A phenylalanine on a loop, just past the end of a strand, was the landmark of this site. It belonged to our target, a bacterial protein containing a pyruvate/ketoisovalerate oxidoreductase catalytic domain.

The target sequence: MREIRFHGRGGQGAAMAAEILAAALVRDGRFAAAFPMFGFERRGAPVTAFLRLDARPIRERTQVYTPDCLIVLDRGLARGGGIFEGFKPGGVLLVNGAALPALPPGVDVGLAAVVPASAIALEELGRPAANTAMLGAFARLTGWVSRAAVLDALPDYFDGDALAGNRRAVERGHDEMVPAPTGEVVRAIP

We began with this 63-residue minibinder: EEELEELFEEFIEEMLKKAPENASYLFAARLGDDDDTLIFKAVFQDRDGDRAVYVKTVPIPRR

Every structure here was a computer prediction, and every verdict on binding came from assessing those models, with nothing measured.

That phenylalanine, F38, was surrounded by the binder's L4, E5, F8, A29 and L38. The binder's first strand paired with the target's strand at A32 and A34. Each variant was built from, and compared with, the best design so far, which I'll call the template.

## Variant 1: F27Y

With F27Y in place, the target was predicted to be engaged less well than by the template. This first-strand position kept its backbone hydrogen bonds to the target's A32 and A34, so the contacts left the hydroxyl's cost unexplained.

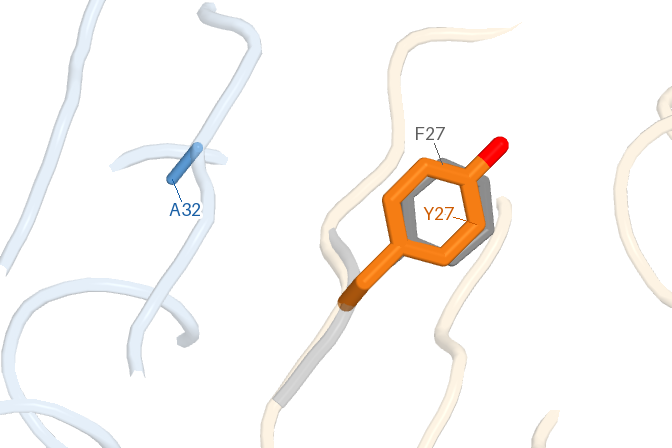
F27Y beside target A32, with the old side chain gray, the new one orange and the target blue. These views use one predicted model apiece and draw its polar contacts as dashes; a bond that most other predictions lack is treated as absent in the text.

## Variant 2: L26Y and R30W

We altered the binder by L26Y and R30W, and its modelled grip loosened sharply. L26 had rested against the target's A22, A23, V26 and A32, while R30 had formed a salt bridge with target E19. Tryptophan cannot supply that charge, but no reliable pose emerged, and either replacement could have been responsible.

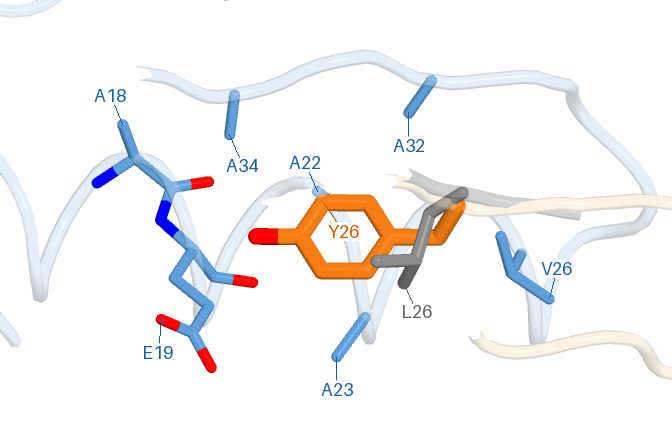
L26Y laid onto the template's pose, near target A22, A23, V26 and A32.

## Variant 3: L31H and K41A

Judged against the template, L31H with K41A conferred greatly diminished predicted binding. Histidine touched the target's E41 as leucine had. On the binder's second strand, alanine gave up lysine's salt bridge to target E19, a possible contributor that we never tested alone.

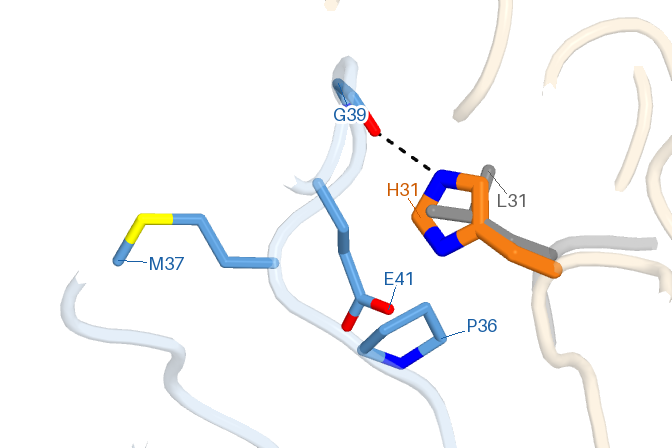
L31H near target P36, G39 and E41.

## Variant 4: F27Q and R51Y

When F27Q and R51Y were applied, computed binding went far down. The binder's R51, on its third strand, had bridged to target D156 despite lying near the positive target R27. That charge and the ring of binder F27 disappeared together, and the model found no dependable placement.

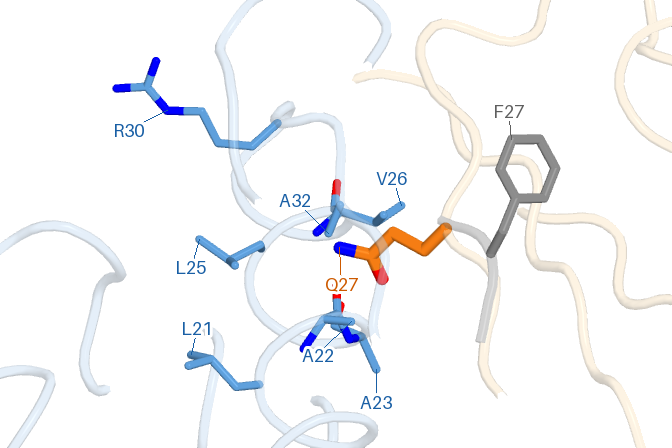
F27Q laid onto the template's pose, near target A22, V26 and A32.

## Variant 5: S24A and R51M

With S24A and R51M in place, predicted engagement was much poorer. The binder's S24 had hydrogen-bonded to the backbone of target G29. Alanine lacks its hydroxyl, and methionine cannot form a salt bridge with target D156. Either loss might have mattered, but the pose was too uncertain to say.

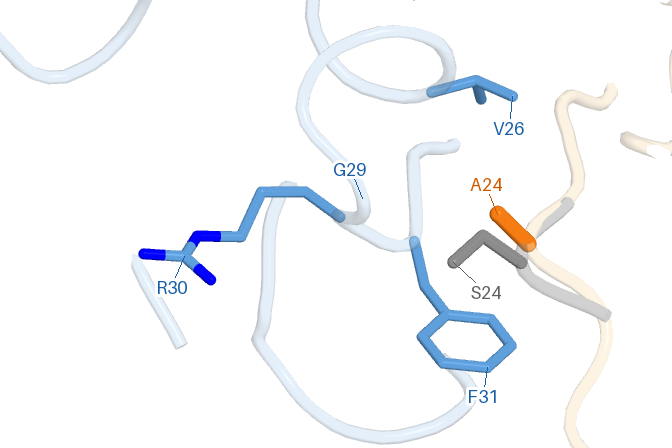
S24A near target V26, G29 and F31.

## Variant 6: E5I and F8Y

E5I and F8Y altered the binder's helix, and the modelled grip weakened greatly. Both positions still touched target F38, position 8 retained target F35, and binder Q45 gained contact with target V26. Nothing there accounted for the drop.

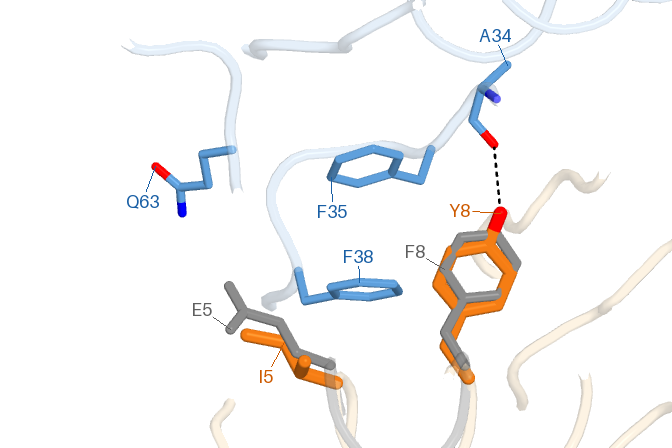
F8Y and E5I near target F35, F38 and Q63.

## Variant 7: E5S and L16H

Against the template, E5S with L16H conferred weaker predicted binding. Serine still met target F38, and histidine, like leucine, only grazed target R61. Both newcomers favor helices less than their predecessors, which may have contributed.

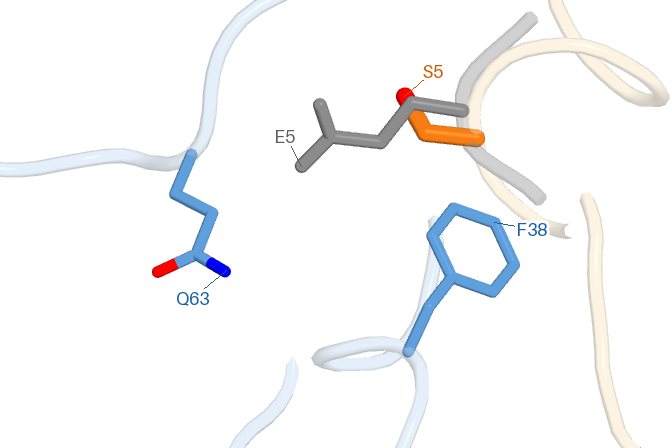
E5S near target F38 and Q63.

## Variant 8: A23Y and R30M

Once A23Y and R30M were applied, expected binding fell steeply, and no trustworthy pose remained. The binder's A23, in a loop, had scarcely reached target F31. For a second time, removing the arginine paired with target E19 accompanied a large loss, though again alongside another replacement.

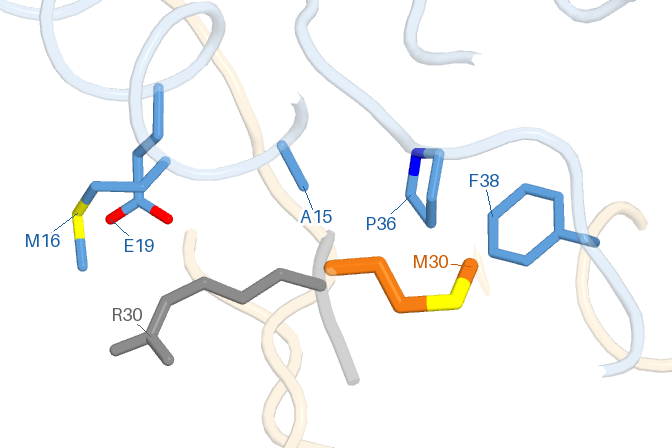
R30M laid onto the template's pose, near target M16 and E19.

## Variant 9: L4W and F27I

Carrying L4W and F27I, the binder was predicted to engage far less well. Tryptophan reached target G39 as well as F38, and isoleucine preserved the strand pairing. Binder A28 gained target A34, while binder Y25 lost target P57. These shifts did not tell us which replacement hurt.

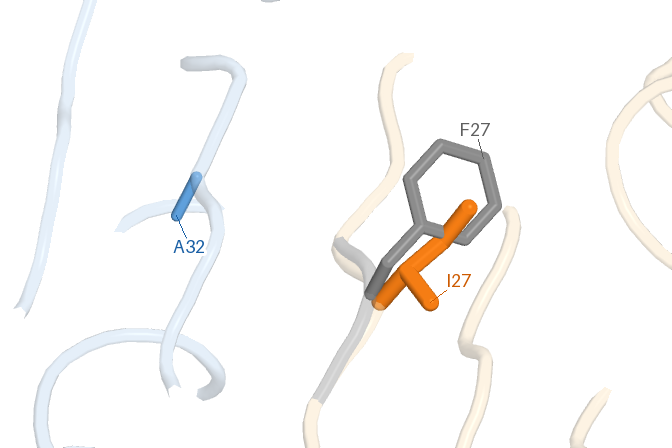
F27I beside target A32.

## Variant 10: S24E and L26Y

The binder was altered by S24E and L26Y, and its computed grip loosened. Glutamate touched target G29 and F31 but lost the hydrogen bond to G29, whose backbone may have needed a donor. Tyrosine kept leucine's contacts and hydrogen-bonded to target Y157, without making the pair favorable.

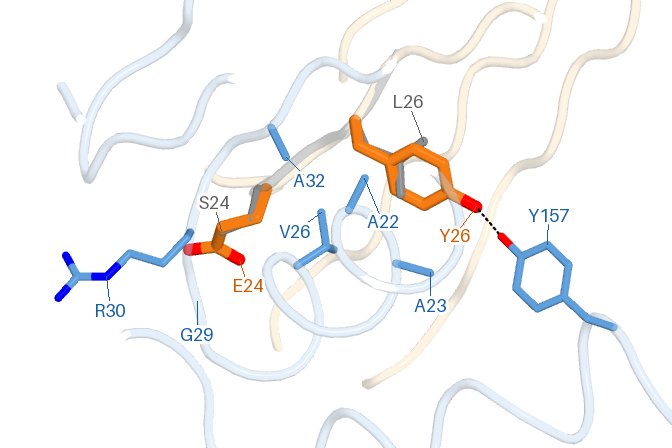
L26Y and S24E near target A22, V26, G29 and Y157.

## Variant 11: Q45R

Compared with the template, Q45R conferred diminished modelled binding. This second-strand glutamine had hardly met the target's V26 and R27, whereas arginine lay against both. Binder R51 was no longer close to R27, but the new arginine was, so charge repulsion plausibly offset the added contact.

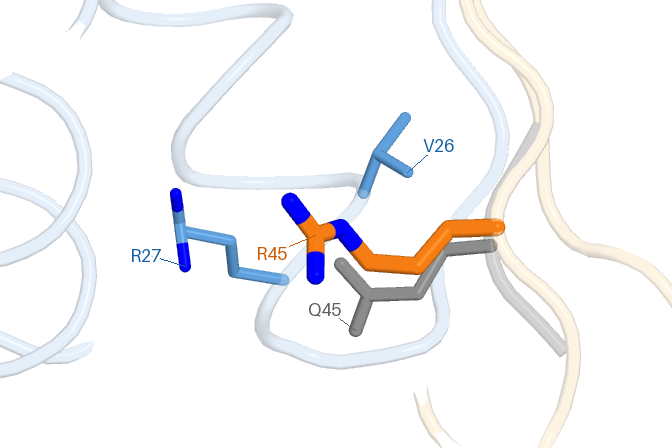
Q45R beside target V26 and R27.

## Variant 12: L4F

When L4F was applied, predicted binding went down sharply. The new ring touched target F38, but the binder's E5 and F8 both lost their contact with it. I infer that the extra bulk disturbed how the helix sat around F38, which could also apply to the earlier tryptophan.

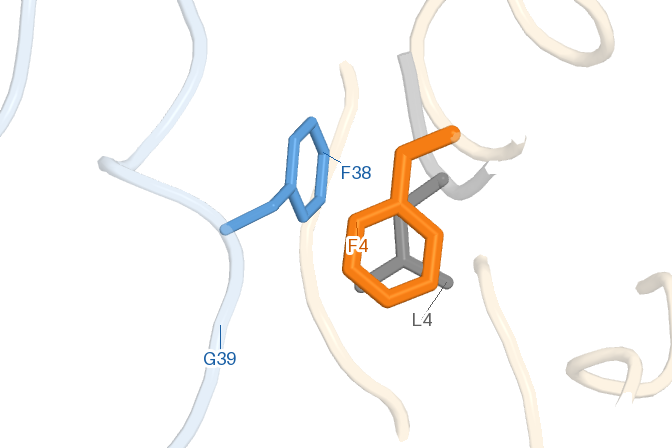
L4F beside target F38 and G39.

## Variant 13: S24W

With S24W in place, computed engagement was far worse. Where serine had hydrogen-bonded to target G29, a large, rigid ring may have been hard to accommodate, although the model offered no credible pose to check.

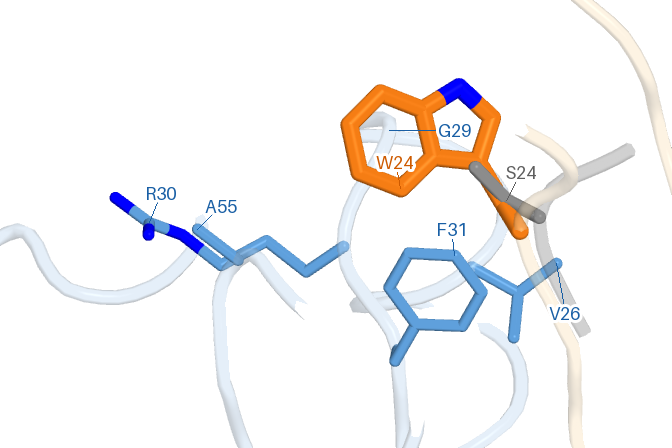
S24W near target V26, G29, R30 and F31.

## Variant 14: L26M

We altered the binder by L26M, and its predicted grip tightened. Methionine kept leucine's contacts with target A22, A23, V26 and A32, and binder A28 gained target A34. A flexible, unbranched chain perhaps let the strands settle together. Binder K41 lost its salt bridge to target E19, so that bridge appeared dispensable here. This variant became the template.

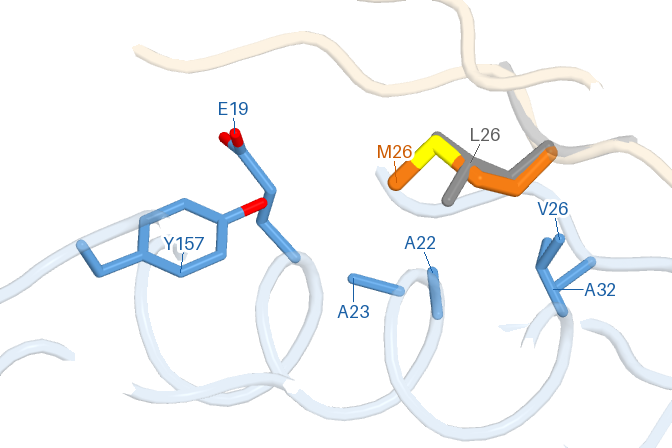
L26M near target A22, A23, V26 and A32.

## Variant 15: S24K and L31Y

Judged against the new template, S24K with L31Y conferred improved predicted binding. Lysine retained a hydrogen bond to target G29 and added contact with F31. Tyrosine kept target E41, reached P36 and hydrogen-bonded to the G39 backbone. Binder E1 also traded packing on target F38 for a backbone hydrogen bond with it. We could not divide the credit, and both replacements entered the template.

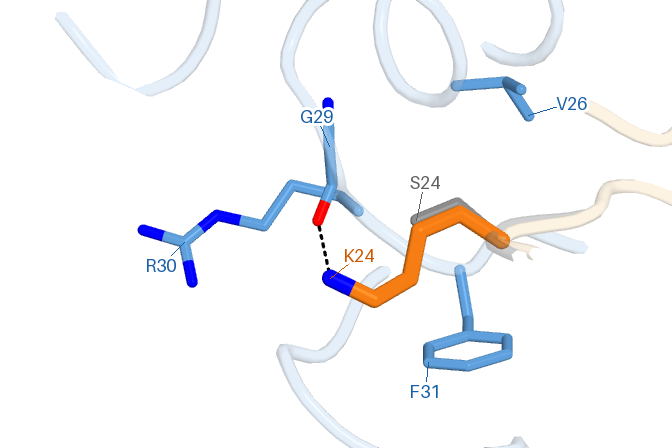
S24K near target G29, R30 and F31.

## Variant 16: A23S

When A23S was applied, expected binding stayed about flat. Serine, like alanine, only brushed target F31, so its hydroxyl probably had little to act on. The template stood.

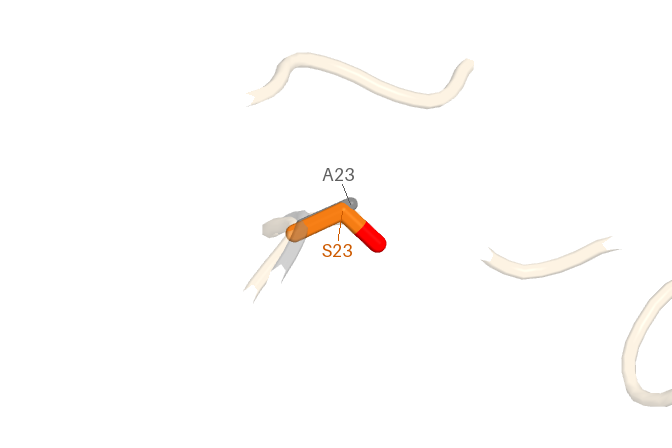
A23S, with no target residue close enough to draw.

## Variant 17: E1M

With E1M in place, the target was predicted to be engaged about as well as by the template. The binder's first residue exchanged its backbone hydrogen bond with target F38 for packing against it, apparently an even trade. We kept glutamate.

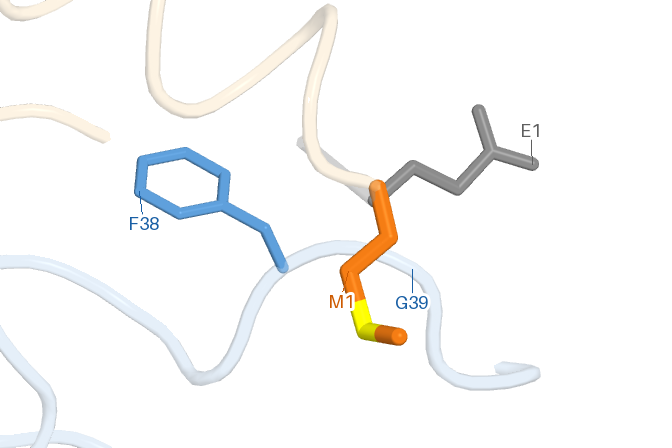
E1M beside target F38 and G39.

## Variant 18: L4E

The binder was altered by L4E, and its modelled grip loosened greatly, leaving no convincing pose. Leucine had offered target F38 a nonpolar surface, and a charged carboxylate was probably a poor substitute.

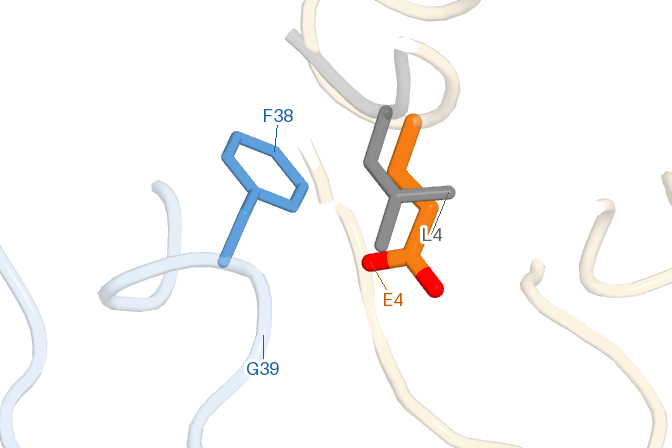
L4E laid onto the template's pose, near target F38 and G39.

## What the target wanted

The best design was variant 15, carrying S24K, L26M and L31Y. Its interface was modelled with confidence, and its predicted binding was far better than at the start.

Its sequence: EEELEELFEEFIEEMLKKAPENAKYMFAARYGDDDDTLIFKAVFQDRDGDRAVYVKTVPIPRR

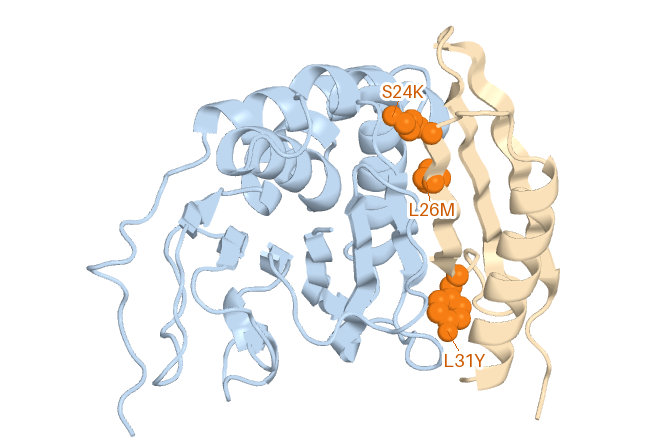
The final complex, with the target pale blue, the binder pale orange and the replaced side chains as orange spheres.

The predictions favored a binder strand whose backbone, at positions 25, 27 and 29, paired with the target's A32 and A34. Along it, they preferred phenylalanine at 27 and flexible, nonpolar methionine at 26, facing target A22, A23 and V26. At its ends, they favored side chains able to hydrogen-bond to the target's loop backbones: lysine at 24 for G29 and tyrosine at 31 for G39, supported only as a pair.

Around target F38, they favored keeping leucine at binder position 4, with E5 and F8 alongside. The binder's R30 and R51, opposite target E19 and D156, also seemed worth keeping, though neither was replaced alone. Binder positions 1 and 23 tolerated the replacements we tried.

The predictions argued against an aromatic ring or a negative charge at binder position 4, tryptophan at 24, tyrosine at 27, and arginine at 45, beside the target's R27.